Target, a fungal thioredoxin: MTVHEVKNLAEFRDTLEKNTVVLADFWAPWCGPCRFISPVVEKMSETTDSIHFIKVNVDEAEDVSQEYGIRAMPTFILFKDGDKADEVVGADPSKLEKLVNEYKS

Starting binder, a nanobody (VHH): EVQLLESGGGEVQPGGSLRLSCAASGFTFEVVLSSWYRQAPGKQREWVSVILDSGTTYYAESVKGRFTISRDNAKNTLYLQMSSLRAEDTAVYYCAKLAPTGEHDFYDYWGQGTLVTVKP

This is the structural model for those sequences.
Amino acid sequence: MTVHEVKNLAEFRDTLEKNTVVLADFWAPWCGPCRFISPVVEKMSETTDSIHFIKVNVDEAEDVSQEYGIRAMPTFILFKDGDKADEVVGADPSKLEKLVNEYKS
Amino acid sequence: EVQLLESGGGEVQPGGSLRLSCAASGFTFEVVLSSWYRQAPGKQREWVSVILDSGTTYYAESVKGRFTISRDNAKNTLYLQMSSLRAEDTAVYYCAKLAPTGEHDFYDYWGQGTLVTVKP
């Protein structure tokens, strides 16, 4: 698997420290649009080695979702050097592709 | 209210071909149709294919090489060309519109589906 599950804020912060570029997928199991885009994100992660892909279940990792003000699912946040660089809100795989392409090596 | 209408399903012999269509209608300004899903009796709905604005396509491994997704942006219509059909492709096929946010009931973003039956 190339999309790694992150379960709490401590893990999240460690991930940001260890990886230069991180794409975080904030999702929930009850979220239909999240299930729609998840397979596409998996395929993107398989072809994009320069970005570390993670997923955050907002029901299990409320500390992370509160920290970053997640108001809607799915929300994708791109982090560079530990800082939020950009985001895509909603299940828009074309916008997500553009974001991923902008930050891959 | 935007509604999705899938069509083109039917009965076909193994090895046969079908072309599915999905059109959006209603007063909502834009619906970005991008994906096909399917649901066989007694199984969960599974992703089949997606086409991105860039033209990039992705396919589930079970259909790769046999199905081709395409889109006519002028008509806001999504297509799925299915060939080399097998019995395991029997399912109701759904197209999906993009949603800006996550919600409990994913059915708000689906049509009613079109049935494809591949005879054994």

Residues are numbered sequentially along each chain, not by an antibody scheme. All structures and effects on binding are a computational model's presumably reasonable guesses, and none is measured.

The site is largely helical. One stretch of the target presents Gly32, Pro33, Phe36, Pro39, Val40 and Lys43, and another presents Pro93, Ser94 and Glu97, preceded by strand residue Val89 and the Gly90 to Asp92 loop. The starting binder covers the first stretch with CDR3, part of CDR2 and framework residues Tyr37 and Trp47, and meets the second mainly through CDR2. Each variant is compared with the baseline, the best design so far.

## Variant 1: Ser54Lys

Ser54Lys in CDR2 brings a large predicted loss. The serine hydrogen-bonds to target Glu97, and with lysine the binder has no reliable placement. Although lysine complements the glutamate's charge, its long side chain probably cannot reproduce the geometry of a short hydroxyl contact. The starting design remains the baseline.

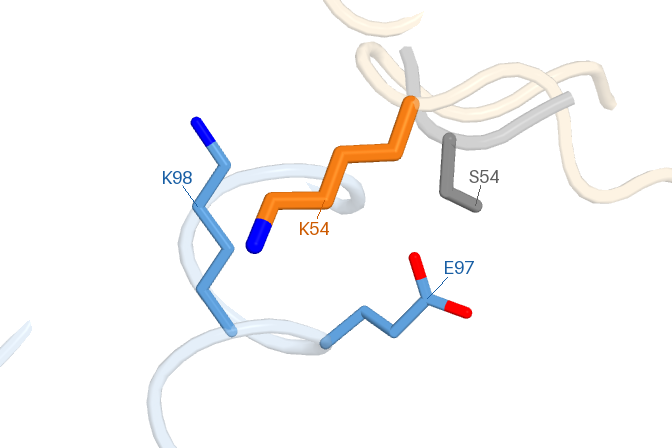
Ser54Lys laid onto the baseline pose, with the old side chain in gray, the new one in orange, and target Glu97 and Lys98 in blue. The close-ups each come from a single predicted structure, whose polar contacts are dashed; the text goes by what most predictions agree on, which may be fewer bonds.

## Variant 2: Leu52Gln

Leu52Gln, also in CDR2, is far inferior by the score. Leucine rests against target Pro93 and Glu97, whereas the variant's pose is uncertain. A polar amide is likely a poor partner for the nonpolar proline ring, so leucine stays.

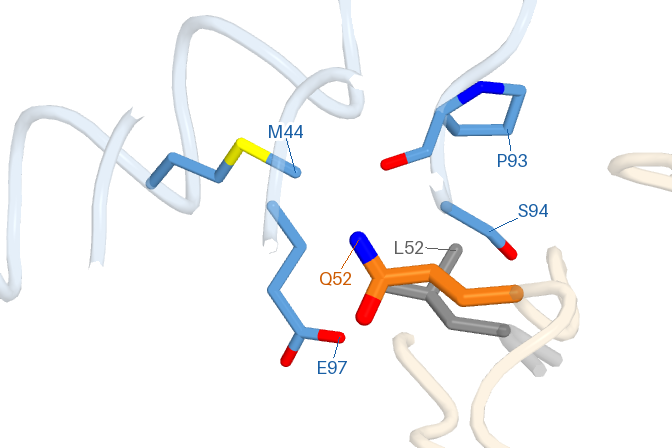
Leu52Gln overlaid on the baseline pose, with target Met44, Pro93, Ser94 and Glu97.

## Variant 3: Pro100Lys

The CDR3 swap Pro100Lys gives a large predicted loss and is dropped. Proline only grazes target Val89, Gly90 and Ala91, yet the model cannot settle on a complex once lysine replaces it. Such light contact does not explain the result. Proline's rigid backbone may help shape the loop, or the new charge may be unwelcome.

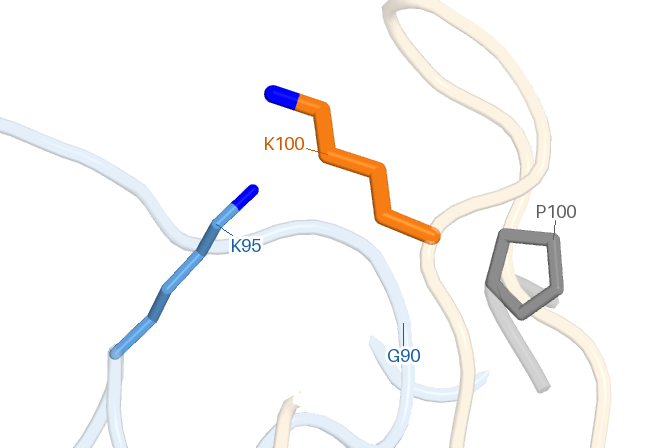
Pro100Lys placed on the baseline pose, beside target Gly90 and Lys95.

## Variant 4: Ser35Asp

With Ser35Asp in CDR1, the design is far inferior by the score. The serine has no consistent contact with the target, and the aspartate variant lacks a dependable pose. This position usually lies among the nanobody's own side chains, where a larger, charged group could be hard to accommodate. The baseline is unchanged.

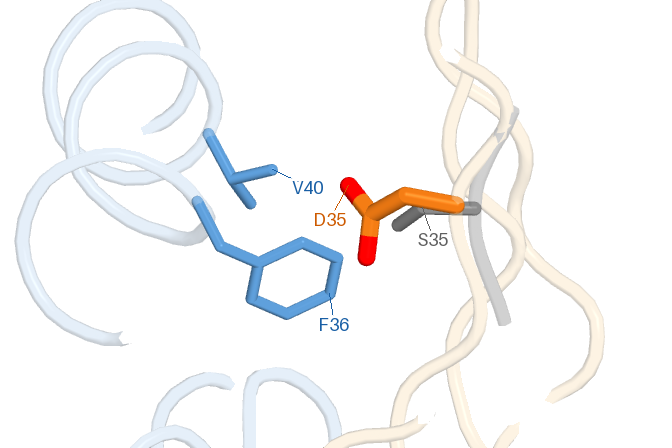
Ser35Asp superimposed on the baseline pose, with target Phe36 and Val40.

## Variant 5: Ser34Val

Ser34Val produces a predicted loss and is set aside. This CDR1 serine makes no lasting contact with the target either, and valine leaves the binder's placement in doubt. The contacts offer no explanation, though a branched side chain might disturb how CDR1 sits on the fold.

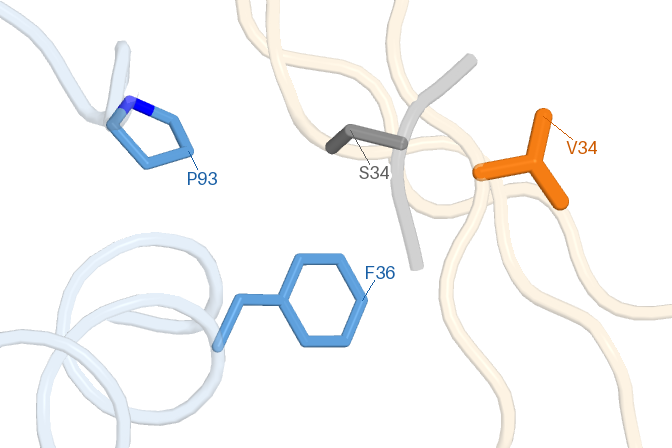
Ser34Val, shown with target Phe36 and Pro93.

## Variant 6: Gly102Trp

Gly102Trp in CDR3 is about level with the baseline. Glycine forms a backbone-to-backbone hydrogen bond with target Met73, while tryptophan instead lies against Ala72 and Met73. The new packing may roughly repay the lost bond. The position appears to have room for bulk, but the swap is not carried forward.

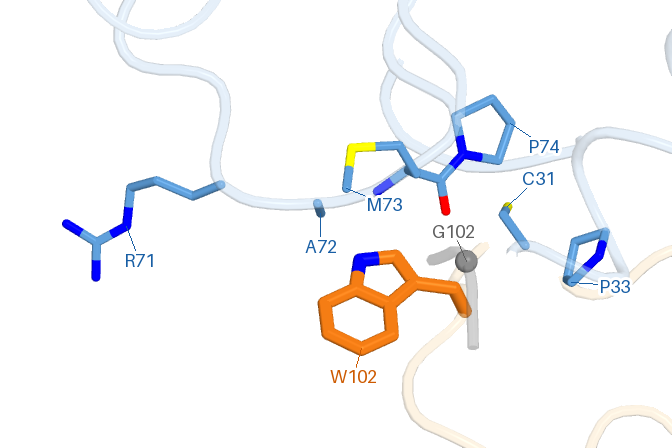
Gly102Trp among target Cys31, Pro33, Arg71, Ala72, Met73 and Pro74.

## Variant 7: Ser35Tyr

A large predicted loss follows from Ser35Tyr. The CDR1 serine has no steady target contact to lose, yet tyrosine yields no trustworthy complex. Since an acid and an aromatic ring both fare badly here, limited space is a plausible shared cause. Serine is retained.

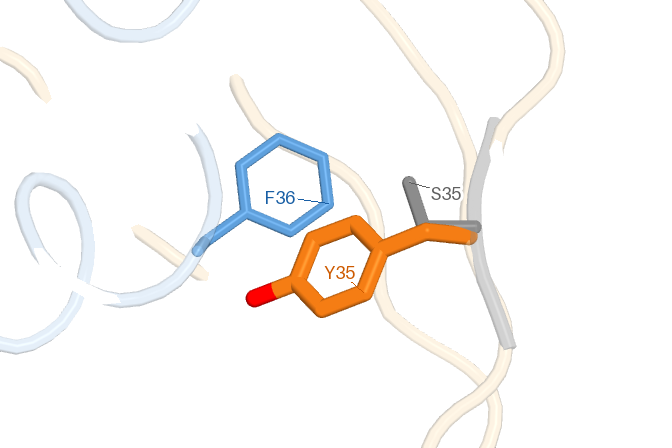
Ser35Tyr laid onto the baseline pose, next to target Phe36.

## Variant 8: Ala99Val

Ala99Val in CDR3 brings a large predicted gain. Alanine touches target Pro33, but valine has no steady target contact, and the pose shifts. Binder Val32 now meets target Pro93, and binder Leu52 reaches target Val40.

The shift has apparent costs. Binder Tyr37 loses its hydrogen bond to the backbone of target Phe36, binder Asp53 loses its backbone hydrogen bond and packing with target Ser94, and binder Glu61 approaches the like-charged target Glu46. Valine probably acts indirectly, reshaping CDR3 so that nonpolar surfaces fit better elsewhere. This variant becomes the baseline.

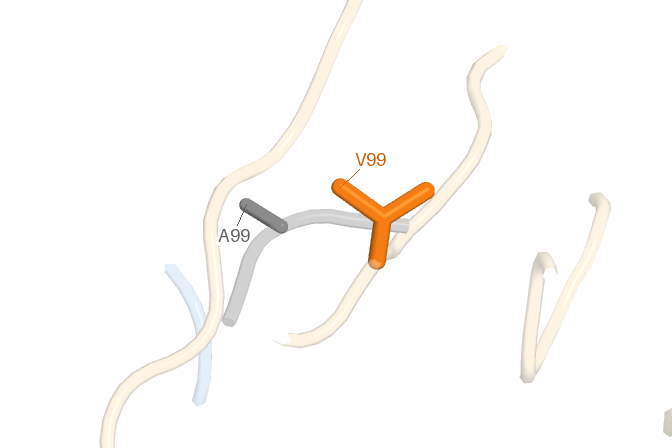
Ala99Val with the old binder laid onto the new pose, where no target residue is close enough to be drawn.

## Variant 9: Asp108Glu

Asp108Glu, in CDR3, is superior by the score. Aspartate contacts target Phe36, and glutamate keeps that contact while extending to Gly32. Meanwhile, binder Tyr37 comes away from target Phe36. The charge is the same, so the benefit likely comes from the reach of one extra methylene. The baseline now carries Ala99Val+Asp108Glu.

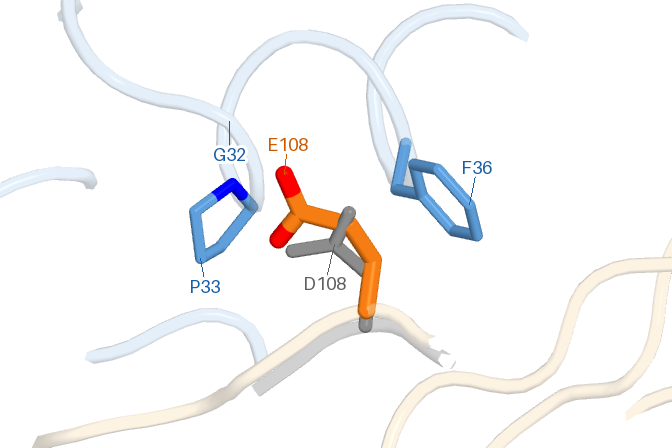
Asp108Glu beside target Gly32, Pro33 and Phe36.

## Variant 10: Leu52Met

Leu52Met makes essentially no predicted difference. Methionine covers the same target residues as leucine, namely Val40, Pro93 and Glu97, and binder Leu33 picks up contacts with target Ile37, Val40 and Pro93. Taken with the glutamine result, this suggests that nonpolar character matters more than exact shape at this CDR2 position. The baseline keeps leucine.

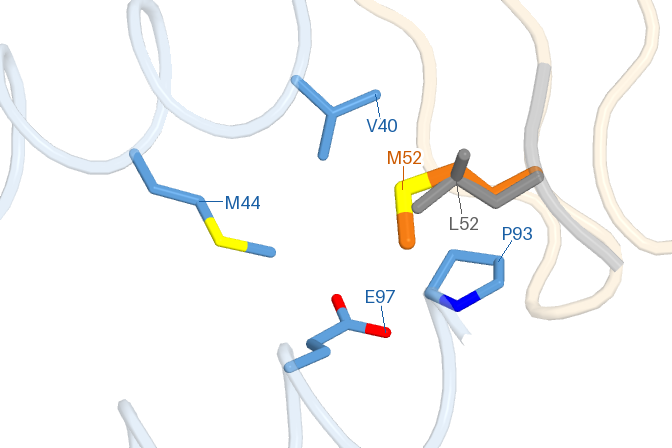
Leu52Met with target Val40, Met44, Pro93 and Glu97.

## Variant 11: Val50Phe

By the score, Val50Phe in CDR2 is far inferior. Valine sits against target Val40, and with phenylalanine no convincing pose emerges. The ring is probably too big for this spot and holds the two surfaces apart. The swap is discarded.

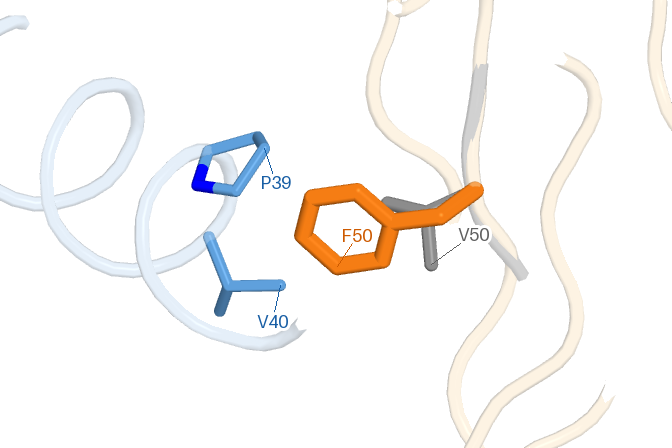
Val50Phe overlaid on the baseline pose, with target Pro39 and Val40.

## Variant 12: Val50Asn

Val50Asn leads to a large predicted loss. The nonpolar contact with target Val40 gives way to an uncertain complex. Asparagine is close to valine in size, so polarity is the likelier problem here. Together, the swaps at this position point to a side chain that is both compact and hydrophobic, and valine stays.

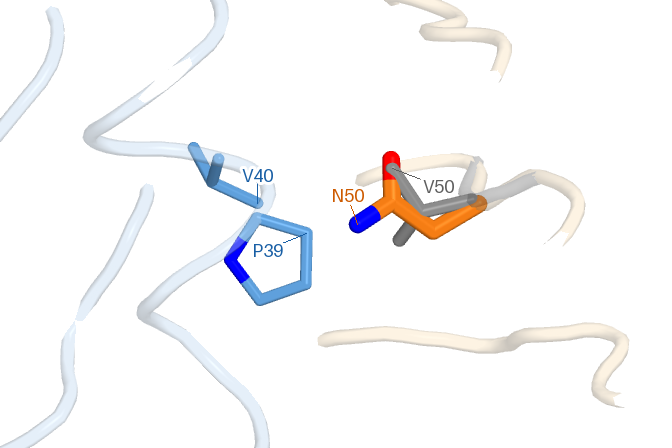
Val50Asn placed on the baseline pose, near target Pro39 and Val40.

## Variant 13: Asp53Glu

Asp53Glu in CDR2 roughly ties with the baseline and is not adopted. Either acid only brushes target Ser94. The extra methylene finds nothing new to touch, as might be expected at the edge of an interface.

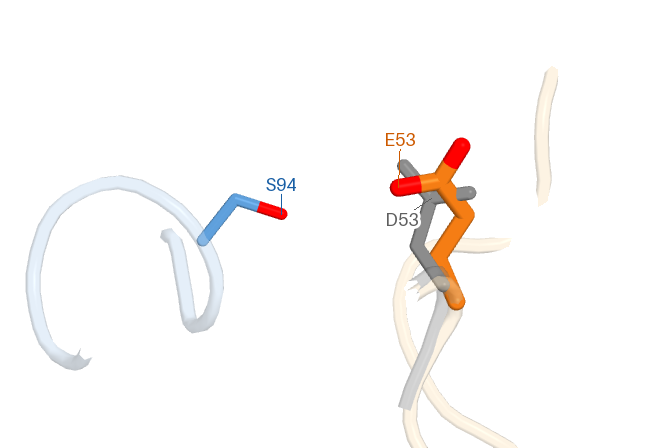
Asp53Glu next to target Ser94.

## Variant 14: Phe106Leu

Phe106Leu in CDR3 is inferior by the score. Phenylalanine spans target Pro33 and the loop residues Gly90, Ala91 and Asp92, while leucine reaches only Pro33 and Ala91. A flat aromatic face may suit the proline and its surroundings better than a smaller, branched chain does. Phenylalanine is kept.

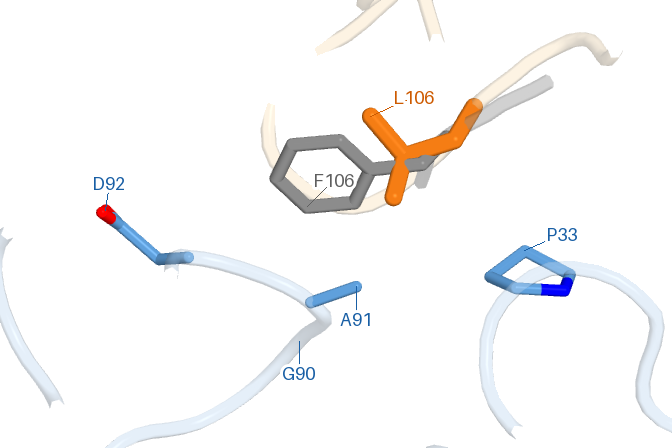
Phe106Leu with target Pro33, Gly90, Ala91 and Asp92.

## Variant 15: Tyr58Arg

For Tyr58Arg in CDR2, the result is a large predicted loss. Tyrosine lies along target Lys43, and the arginine variant cannot be placed with confidence. The swap removes a ring that can cover the lysine's carbon chain and probably sets one positive charge beside another. The baseline stands.

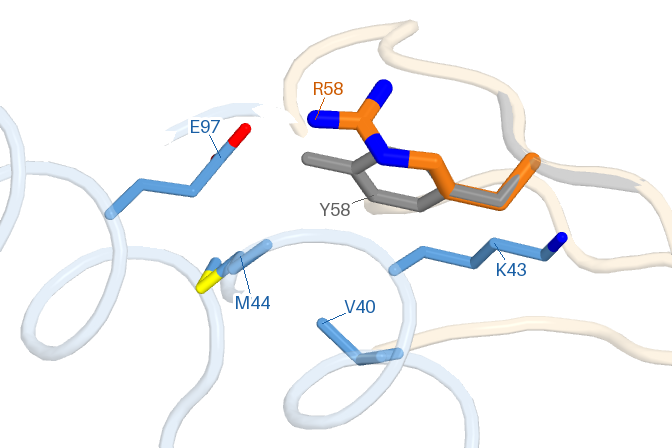
Tyr58Arg superimposed on the baseline pose, with target Val40, Lys43, Met44 and Glu97.

## Variant 16: Phe106Trp

Phe106Trp is about even by the score. Tryptophan keeps target Pro33 but gives up Gly90, Ala91 and Asp92. Elsewhere, binder Leu33 gains contact with target Pro93, and binder His104 loses its hydrogen bond to the backbone of target Val89. Compared with the leucine result, this hints that an aromatic ring on Pro33 matters more than the loop contacts, although the new Leu33 contact may also compensate. The swap is not taken up.

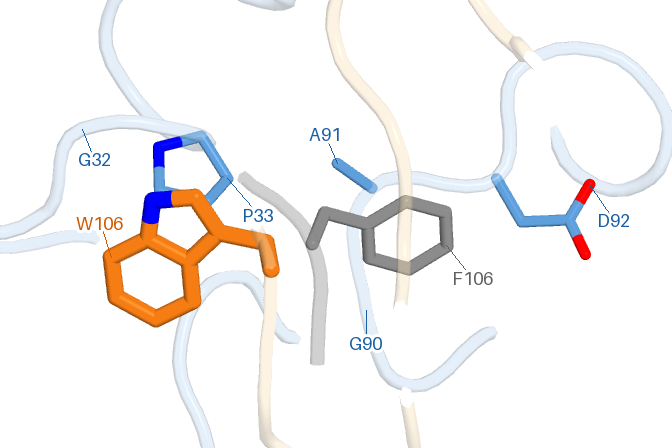
Phe106Trp among target Gly32, Pro33, Gly90, Ala91 and Asp92.

## Variant 17: Val32Ile

Val32Ile in CDR1 gives a predicted loss. Both side chains touch target Pro93, but the hydrogen bond from binder His104 to the backbone of target Val89 disappears. That bond also goes with Phe106Trp at no net cost, so it may not be the whole explanation. The added methyl might nudge a close fit out of register. Valine remains.

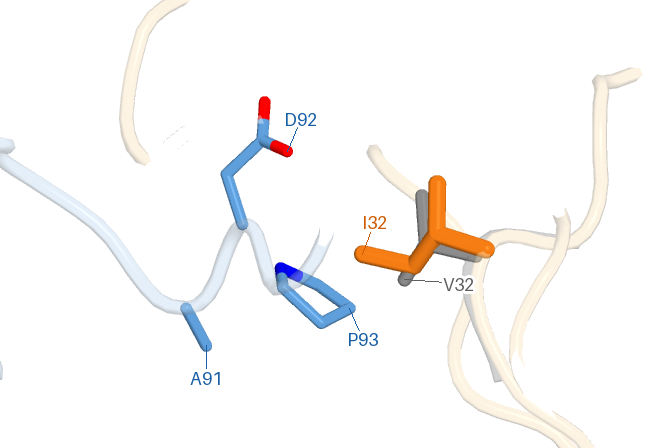
Val32Ile beside target Ala91, Asp92 and Pro93.

## Variant 18: Leu33Tyr

The CDR1 swap Leu33Tyr comes out inferior by the score. Leucine rests on target Phe36. Tyrosine keeps that contact, hydrogen-bonds to the Phe36 backbone and reaches target Pro93, while binder His104 gains contact with target Ala72.

However, binder Val32, Leu52 and Ala96 part from target Pro93, Val40 and Phe36, respectively. The larger ring seems to make its own contacts at the expense of its neighbors' packing, and it is dropped.

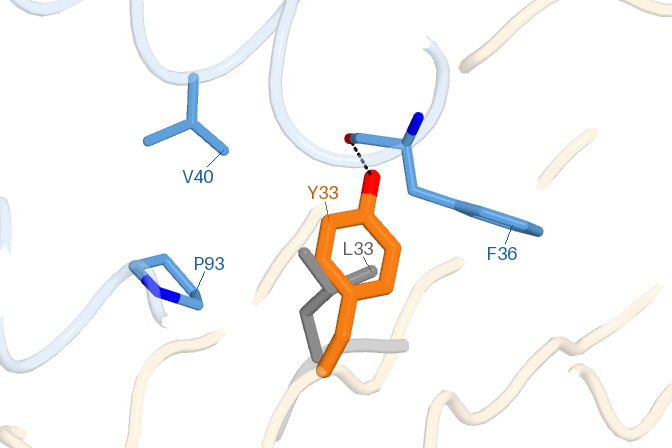
Leu33Tyr with target Phe36, Val40 and Pro93.

## The resulting design

The best design is Ala99Val+Asp108Glu, which is far superior to the start by the score and has a confidently predicted interface.

Final sequence: EVQLLESGGGEVQPGGSLRLSCAASGFTFEVVLSSWYRQAPGKQREWVSVILDSGTTYYAESVKGRFTISRDNAKNTLYLQMSSLRAEDTAVYYCAKLVPTGEHDFYEYWGQGTLVTVKP

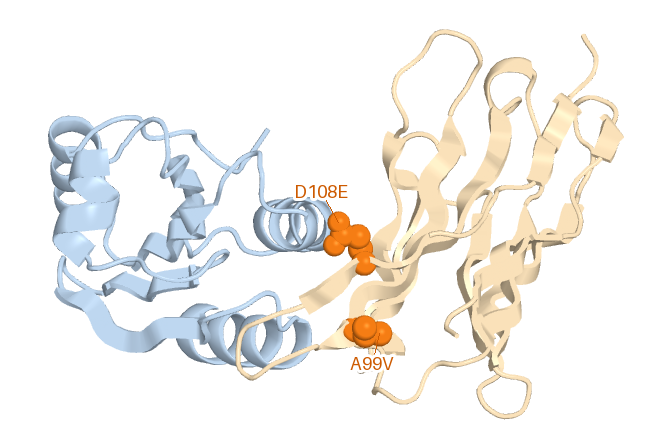
The whole final complex, with the target in pale blue, the binder in pale orange, and the Val99 and Glu108 side chains as orange spheres.

The predictions favor a closely fitted, mostly nonpolar cover for the target's helices. Target Phe36 is surrounded by binder Leu33, Ala96, Leu98, Glu108 and Trp110, with the longer acid preferred at 108. Target Val40 and Pro93 are best served by compact valines at binder positions 50 and 32, respectively, with leucine or methionine at 52 spanning both. Target Pro33 suits an aromatic ring at binder position 106. Valine is strongly favored over alanine at binder position 99, apparently through its effect on the pose.

Polar contacts border this patch in the model. Binder Ser54 and Thr56 hydrogen-bond to target Glu97, and binder His104 bonds to the backbone of target Val89. Target Lys43 meets the binder's Trp47 and Tyr58 rings, its Tyr59 backbone and, through a salt bridge, its Glu61.

On the binder, the predictions disfavor polar amides at 50 and 52, extra bulk at 32, 33 and 50, and long positive side chains at 54, 58 and 100. They also favor keeping Ser34, Ser35 and Pro100, which appear to matter despite having little or no contact with the target.